Client: What chemical problem does this site pose for a binder?

Consultant: It mixes greasy and charged surface. The target, the glucose-specific phosphotransferase enzyme IIA component from Bacillota, presents aliphatic side chains and two histidines among acidic and basic residues. A binder has to cover the nonpolar parts while finding partners for the polar groups it shields from water.

Client: Here is the target sequence: MSNQENVFETILAPMTGTAVAITEVPDPIFIEKILGDGIAIVPTEGKVVSPVDGTVSKVAETGHIYAVTSDNGVEVVIHVGLETVALNGKCFQIHVKEGDKVKAGDLLADADLEFIKETGRNSITPIVIGSSLEGKELVCEEGEVQAGKTVIMEIKQK

And here is the starting design, a 77-residue minibinder: MSERGSRLLAEAFREFPDGPFSNPEVRSRPSAREIVDYLKFLLSNEEALEEFLRENPDIPPPRREHLRELQGIVLRR

Modelled complex:
């Protein structure tokens, strides 16, 4: 039996870099999975793209949080960097609005990774599932990833 | 425990306005668990979060909105 037969949703990397376990994020909000289960990317490039086909369901005013709700109802939340809300939008260019329809790989934002680093902040970017996973299994894929190309998570129907 | 947790969280925000949760000094404190537990409570309880924000008006607007954004994610799950 192929695992592909029960895949409910395929989630692509929203940023280029290295995908690591969510438990490696040095922030209890993410380690404790308060916002949900997921993965993180240590980014090498600042482009943030949609991980799924869907609708932009959240754009934080300060540009540090994006959510896309897939056509299947899976909410994928991207939190760019740690404590980056305190930068009050200075390092982000927002390219979308809530309600915009997007395809996987469409540009959501640009983040200035060097600016984030210069403030002493960690650019590691948690990517969490903000919707219920009841009756489903989340499978995460660590390693080198390319924005809009590499699968980082699959949600499988049980 | 909720009054102590509320005070500890508010003090963390005042002491580290640029970000208490990823700060190694805050994470290493004996009170770190209480702060996280209280944050979990706030994010899962609409009335509690608004009361906390009302009682702590010196928390900057981006922080207040961030907490509401996080709560929205928690409550939708």
């Amino acid at each position: 039996m192929s695992n592909q037969e029960n895949v409910f949703e395929t989630i692509l990397a929203p940023m280029t870099g290295t995908a690591v376990a969510i438990t490696e994020v040095p922030d209890p909000i993410f380690i404790e999975k308060i916002l949900g289960d997921g993965i993180a990317i240590v980014p090498t490039e600042g482009k943030v793209v949609s991980p799924v086909d869907g609708t932009v369901s959240k754009v934080a005013e300060t540009g540090h949080i994006y959510a896309v709700t897939s056509d299947n109802g899976v909410e994928v939340v991207i939190h760019v960097g740690l404590e980056t809300v305190a930068l009050n939008g200075k390092c982000f260019q927002i390219h979308v609005k809530e309600g915009d329809k997007v395809k996987a790989g469409d540009l959501l934002a640009d983040a200035d990774l060097e600016f984030i680093k210069e403030t002493g902040r960690n650019s590691i970017t948690p990517i969490v599932i903000g919707s219920s996973l009841e009756g489903k299994e989340l499978v995460c894929e660590e390693g080198e990833v390319q924005a809009g190309k590499t699968v980082i998570m699959e949600i499988k129907q049980k | 425990m909720s009054e102590r947790g509320s005070r500890l969280l508010a003090e963390a925000f005042r002491e580290f306005p640029d970000g208490p949760f990823s700060n190694p000094e805050v994470r290493s404190r004996p009170s770190a668990r209480e702060i996280v537990d209280y944050l979990k409570f706030l994010l899962s309880n609409e009335e509690a979060l608004e009361e906390f924000l009302r009682e702590n008006p010196d928390i900057p607007p981006p922080r207040r909105e961030h907490l509401r954004e996080l709560q929205g994610i928690v409550l939708r799950r």

Consultant: The structures and binding effects are all model predictions, so experiments might show something different.

Client: The first trial is L70A. The binder's Leu70, in helix 5, rests against target Leu35.

Consultant: This is predicted to impair binding, and the start remains the working design. No reliable bound arrangement emerges. Alanine is probably too short to cover that hydrophobic spot.

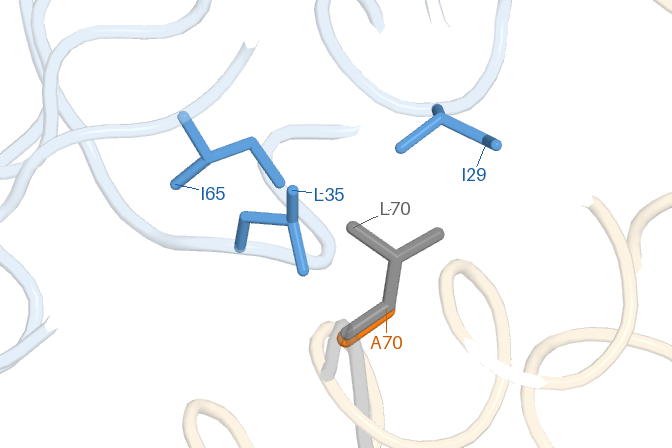
L70A near target Ile29, Leu35 and Ile65, with the old side chain gray, the new one orange and target residues blue. In every panel, a dashed line is a polar contact in that particular model; only those that persist from model to model count as bonds in the text.

Client: What about P17V? The binder's Pro17, in a loop, only grazes target Ala86.

Consultant: Valine is predicted to impair binding severely, leaving the binder's placement uncertain. So faint a contact cannot explain that. Proline's rigid ring may hold the loop in shape for its neighbours.

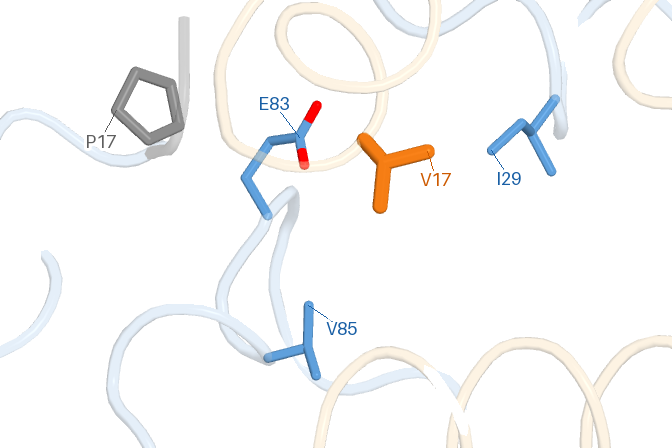
P17V, overlaid on the earlier pose, near target Ile29, Glu83 and Val85.

Client: Next is D18A+R76L+R77W. The binder's Asp18 makes a salt bridge and a backbone hydrogen bond with target Arg121, and its Arg76 pairs with target Glu75. Its terminal Arg77 hydrogen-bonds to the target's Ile34 backbone and touches Leu35, Gly36 and Gly130.

Consultant: Together they are predicted to impair binding greatly. There is no dependable structure to inspect. Removing three charged side chains plausibly costs polar anchoring, but the blame cannot be divided here.

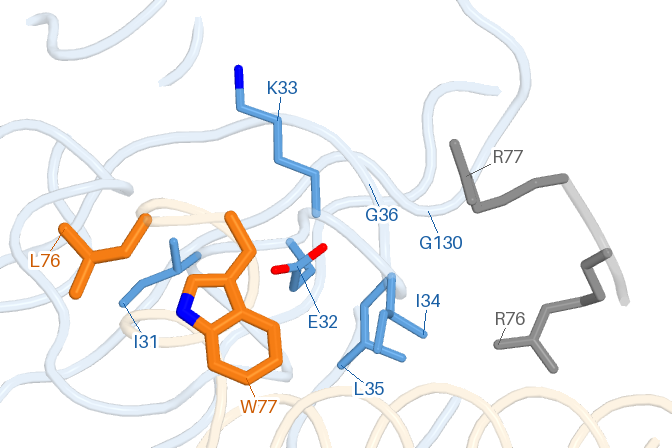
R77W and R76L, overlaid on the earlier pose, with target residues including Ile34, Leu35, Gly36 and Gly130.

Client: And F21R+I73Y+R77M? The binder's loop residue Phe21 lies on target Pro28 and Ile29, with a backbone hydrogen bond to Glu83. Its Ile73 meets target Leu35 and Val77, and its Arg77 sits as before.

Consultant: This set is predicted to impair binding sharply, again without a trustworthy pose. A charge on a nonpolar patch, crowding by tyrosine or the lost terminal hydrogen bond could each contribute.

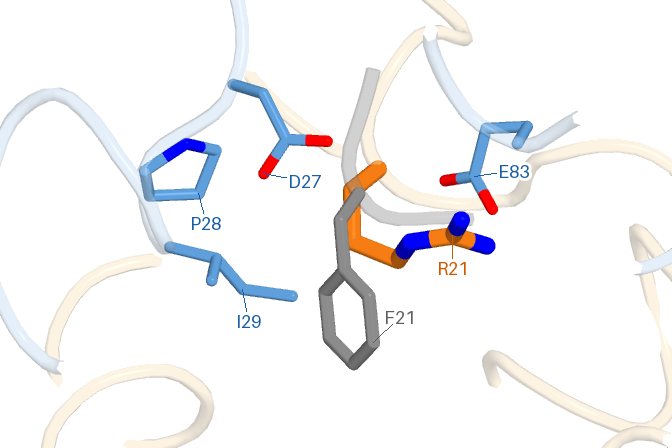
F21R, overlaid on the earlier pose, near target Asp27, Pro28, Ile29 and Glu83.

Client: H66Y+E69D+L70M changes helix 5. Binder His66 hydrogen-bonds to target His64 and touches His79 and Val85. Binder Glu69 pairs with target Lys58 and touches Ala60, while binder Leu70 meets target Leu35.

Consultant: The combination is predicted to improve binding and becomes the working design. Tyr66 hydrogen-bonds to target His79 and lies against His64, Ile65 and Val85. Asp69 keeps the salt bridge, and Met70 reaches target Ile29 as well as Leu35. Fuller coverage around the histidines probably helps, though no single edit can claim it.

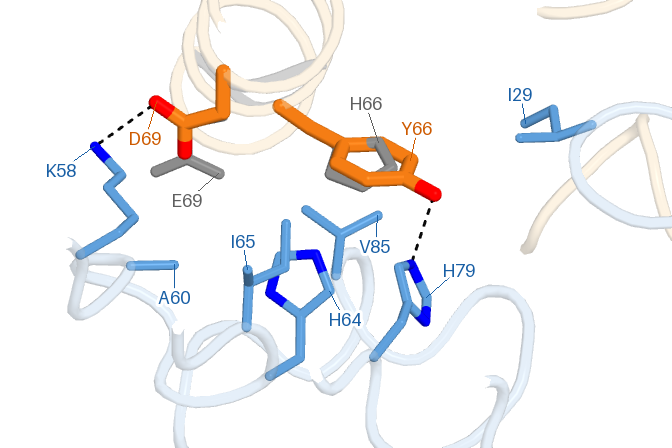
H66Y and E69D with target residues including Lys58, His64, Ile65, His79 and Val85.

Client: How does V36K+L39F+R77A fare? In binder helix 3, Val36 touches target Pro28 and Leu39 touches target Ile29. Binder Arg77 bonds to the target's Ile34 backbone and rests on Gly130 and Ser131.

Consultant: It is predicted to impair binding heavily. Lys36 pairs with target Glu32, but binder Arg33 loses its own bridge there. Phe39 still meets target Ile29, while Ala77 hardly reaches the target. The binder seems to give up contacts merely to exchange one salt bridge for another.

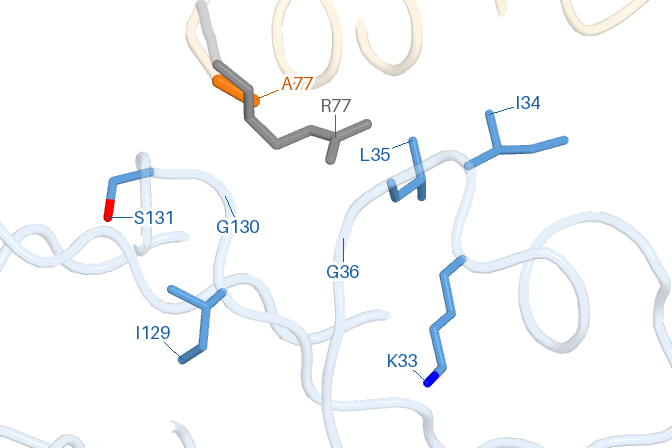
R77A with target residues including Ile34, Leu35, Gly130 and Ser131.

Client: Then F21L+Y66A+D69Q? Binder Phe21 covers target Pro28 and Ile29, Tyr66 sits at the target's histidines, and Asp69 pairs with target Lys58.

Consultant: These edits are predicted to impair binding. Leu21 keeps phenylalanine's contacts, but Ala66 retains only target Val85, and Gln69 trades the salt bridge for a touch on target Ala60. The helix 5 losses look the likelier cause.

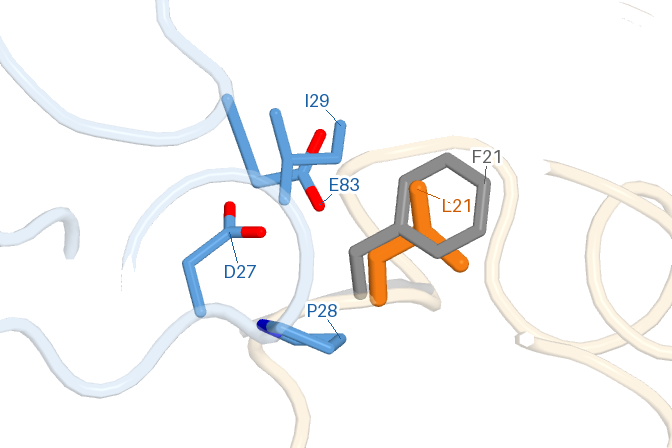
F21L near target Asp27, Pro28, Ile29 and Glu83.

Client: F21M+K40Y+R76Y changes that phenylalanine too. Binder Lys40 pairs with target Glu32 and touches Ile34, and binder Arg76 pairs with target Glu75.

Consultant: The trio is predicted to impair binding. Met21 keeps only target Ile29, Tyr40 keeps only target Ile34, and Tyr76 just brushes target Glu75. Two salt bridges and a backbone hydrogen bond disappear together, and any of them might matter.

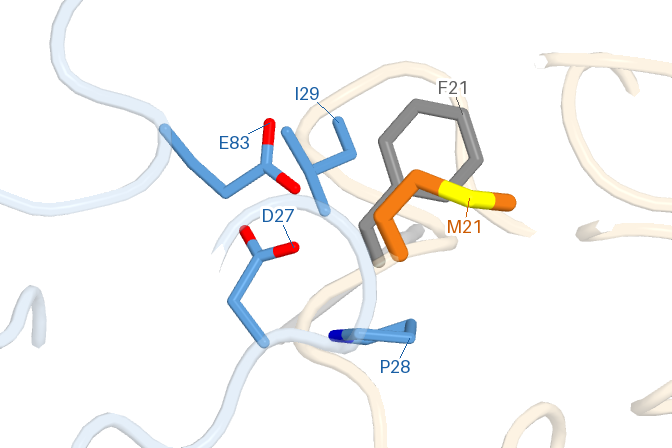
F21M near target Asp27, Pro28, Ile29 and Glu83.

Client: What of S22K+V36K+D69V? Binder Ser22 nestles against target Asp27 and Leu82, with a backbone hydrogen bond to Glu83. Val36 touches target Pro28, and Asp69 pairs with target Lys58.

Consultant: They are predicted to impair binding. Lys22 touches target Glu83 but loses the hydrogen bond and approaches target Arg121. Lys36 again takes target Glu32 from binder Arg33, and Val69 meets target Lys58 and Ile65 with no charge to offer. Repulsion in the loop and lost pairing are both plausible causes.

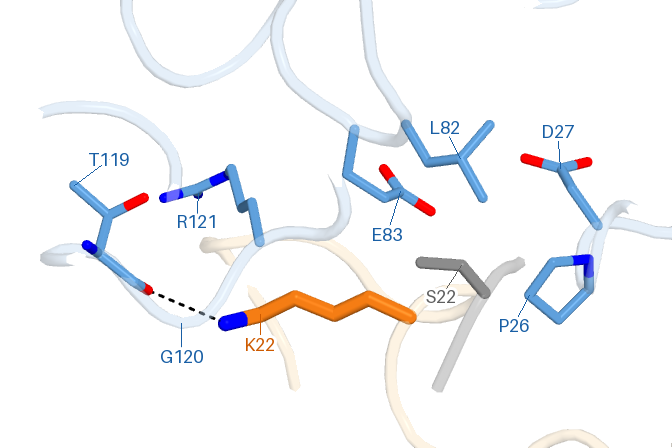
S22K with target residues including Asp27, Leu82, Glu83 and Arg121.

Client: A12V+F41Q alters binder helices 1 and 3, where neither old residue has a lasting contact with the target.

Consultant: The pair is predicted to improve binding and joins the working design. Neither new residue engages the target steadily, although binder Arg27 regains a hydrogen bond to the target's Pro26 backbone. The contacts do not really explain the gain, which may come through the binder's own fold.

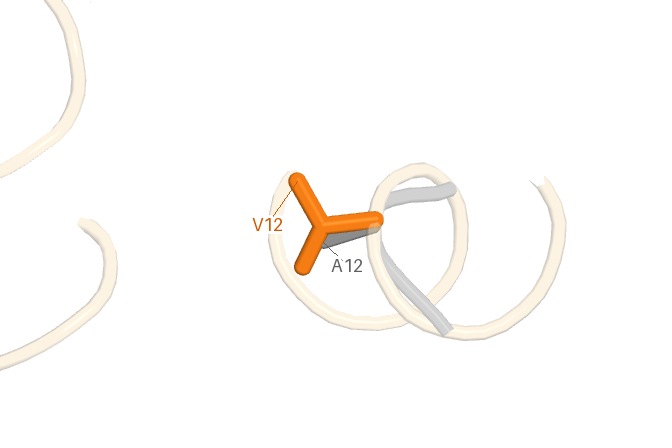
A12V, with no target residue close enough to be drawn.

Client: And R63M? The binder's Arg63, in helix 5, forms a salt bridge with target Glu83.

Consultant: Predicted binding is about unchanged, so the edit is not kept. Met63 leans on target Val85. Binder Ser22 gains a hydrogen bond to target Glu83, while binder Asp18 loses its bridge to target Arg121. Gains and losses apparently cancel.

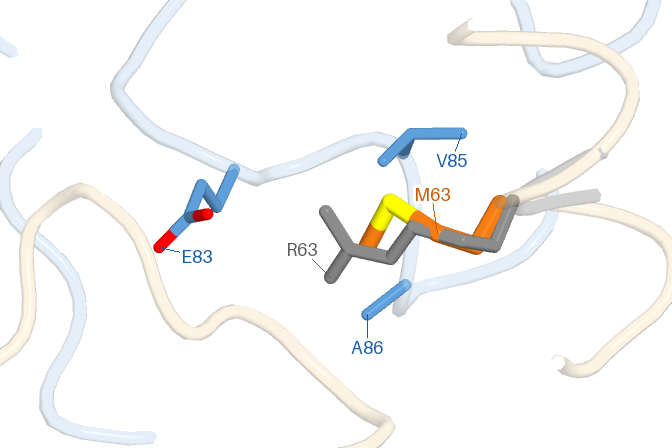
R63M near target Glu83, Val85 and Ala86.

Client: P20R+P62M replaces two binder prolines. Pro20, in the loop, skims target Glu83, and Pro62, in helix 5, touches target Asn88.

Consultant: This is predicted to impair binding strongly. Met62 keeps its contact, but Arg20 lands near target Arg121, and binder Asp18, Phe21 and Ser22 each lose a contact. Like charges and a looser backbone may unsettle the loop, though neither edit is isolated.

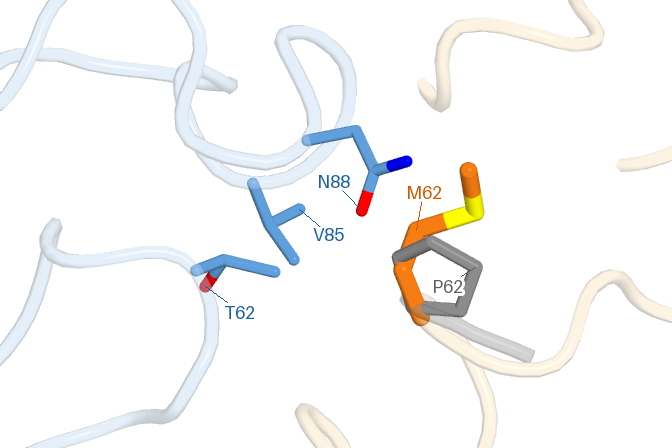
P62M near target Thr62, Val85 and Asn88.

Client: What happens with Y66Q+D69E+M70Y? Binder Tyr66 hydrogen-bonds to target His79, Asp69 pairs with target Lys58, and Met70 covers target Ile29 and Leu35.

Consultant: Binding is predicted to stay much the same, and the working design stands. Gln66 bonds to target Glu83 and touches Val85, while Glu69 makes only glancing contact. Tyr70 keeps methionine's partners and takes over the hydrogen bond to target His79, which may compensate for the missing Tyr66.

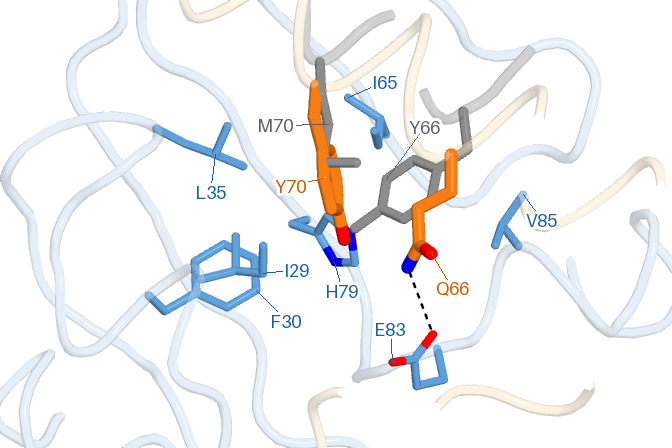
Y66Q and M70Y with target residues including Ile29, Leu35, His79 and Glu83.

Client: And Y66E alone? Besides bonding to target His79, the tyrosine lies against His64, Ile65 and Val85.

Consultant: It is predicted to leave binding about level, so tyrosine stays. Glu66 hydrogen-bonds to both target histidines and still touches Val85. The extra polar bond may offset the lost ring.

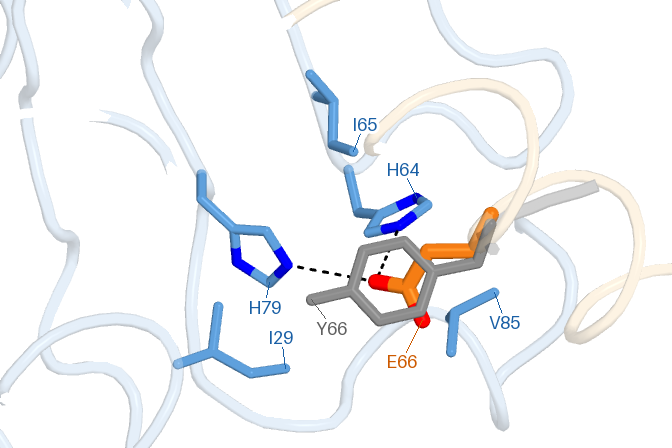
Y66E near target Ile29, His64, Ile65, His79 and Val85.

Client: What about Y66Q alone, replacing the same tyrosine at the histidines?

Consultant: Glutamine is predicted to impair binding. It touches target His64 and Val85 but bonds to neither histidine. Since glutamate is similar in size, hydrogen bonding probably makes the difference. This also suggests that D69E+M70Y covered for Y66Q earlier.

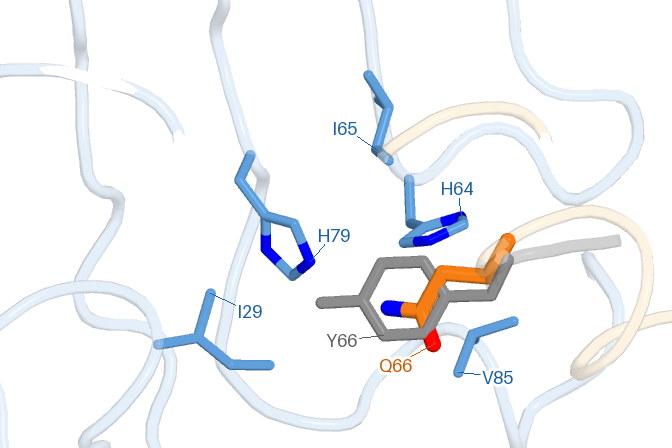
Y66Q near target Ile29, His64, Ile65, His79 and Val85.

Client: R63Y replaces the binder arginine that pairs with target Glu83. How does it do?

Consultant: It is predicted to improve binding and enters the working design. Tyr63 hydrogen-bonds to target Glu83 while resting on Val85 and Ala86. Binder Ser22 gains contacts, though Asp18, Phe21 and Leu39 each lose one. Tyrosine seems to combine the polar contact of arginine with the nonpolar contact of methionine.

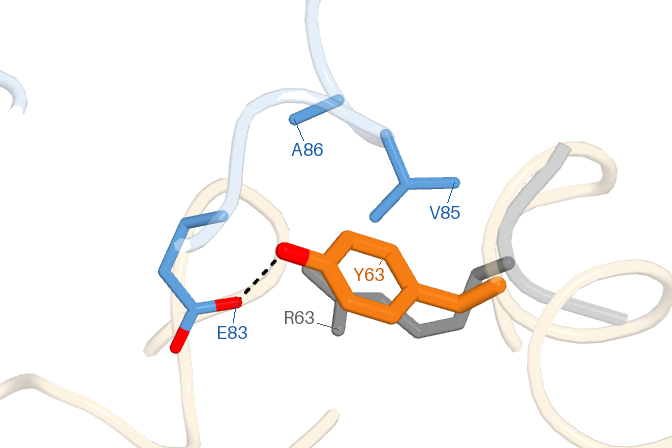
R63Y near target Glu83, Val85 and Ala86.

Client: Then Y63Q+Y66A? Binder Tyr63 has the contacts just described, and Tyr66 now spans target Ile29, His64, Ile65, His79 and Val85.

Consultant: The two edits are predicted to impair binding greatly. Gln63 scarcely reaches its neighbours, Ala66 keeps only target Val85, and binder Ser22 loses a hydrogen bond to target Glu83. Removing both rings probably leaves this patch poorly covered and its polar groups short of partners.

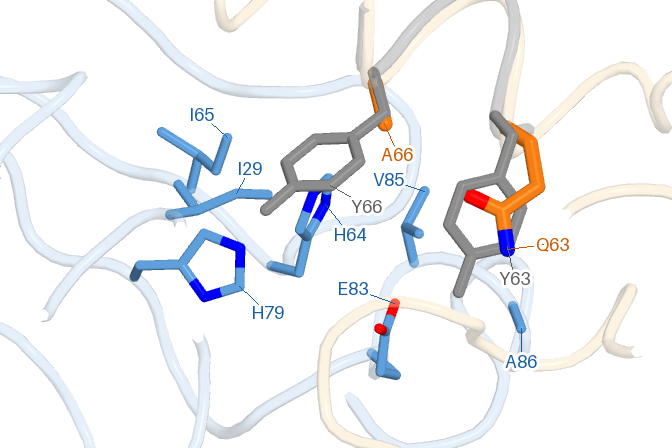
Y66A and Y63Q with target residues including His64, His79, Glu83 and Val85.

Client: And R76L by itself? Binder Arg76, in helix 5, bridges to target Glu75.

Consultant: Predicted binding hardly moves, and arginine is retained. Leu76 has no lasting target contact, while binder Arg77 gains a hydrogen bond to the target's Leu35 backbone. The bridge looks dispensable. That points toward the other two edits in D18A+R76L+R77W, although the background differs.

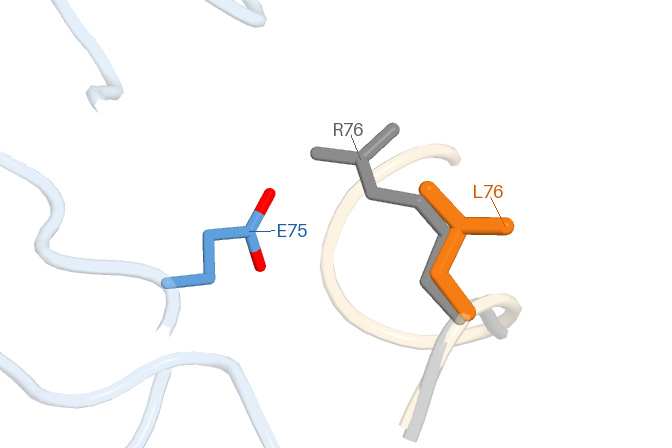
R76L near target Glu75.

Client: Which design comes out best overall?

Consultant: The one carrying A12V+F41Q+R63Y+H66Y+E69D+L70M. It is predicted to bind far better than the start, with a confidently modelled interface.

Its sequence is: MSERGSRLLAEVFREFPDGPFSNPEVRSRPSAREIVDYLKQLLSNEEALEEFLRENPDIPPPYREYLRDMQGIVLRR

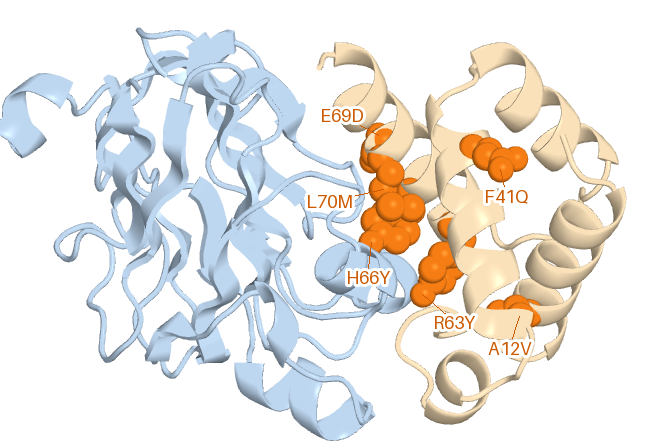
The whole final complex, with the target pale blue, the binder pale orange and side chains that differ from the start as orange spheres.

Client: So what does this target want from a binder?

Consultant: The predictions favor a helix that combines nonpolar coverage with hydrogen bonds. On the binder, that means tyrosine at 63 for target Glu83 and Val85, and a partner for target His79, such as tyrosine or glutamate at 66. Position 70 suits a sizeable hydrophobic side chain against target Leu35. The best design also has Ile73 on that patch and Asp69 facing target Lys58, though neither is tested alone.

They also favor preserving the binder loop from Pro17 to Ser22, with a nonpolar residue at 21 over target Ile29. Binder Arg77 may matter, but it only changes alongside other edits, whereas Arg76 appears replaceable. Positions away from the interface can count too, as 12 and 41 do together.

The predictions argue against alanine at 70, leaving target His79 without a partner, and replacing binder Pro17 with valine. More tentatively, they discourage positive charge near target Arg121 and an extra lysine competing for target Glu32.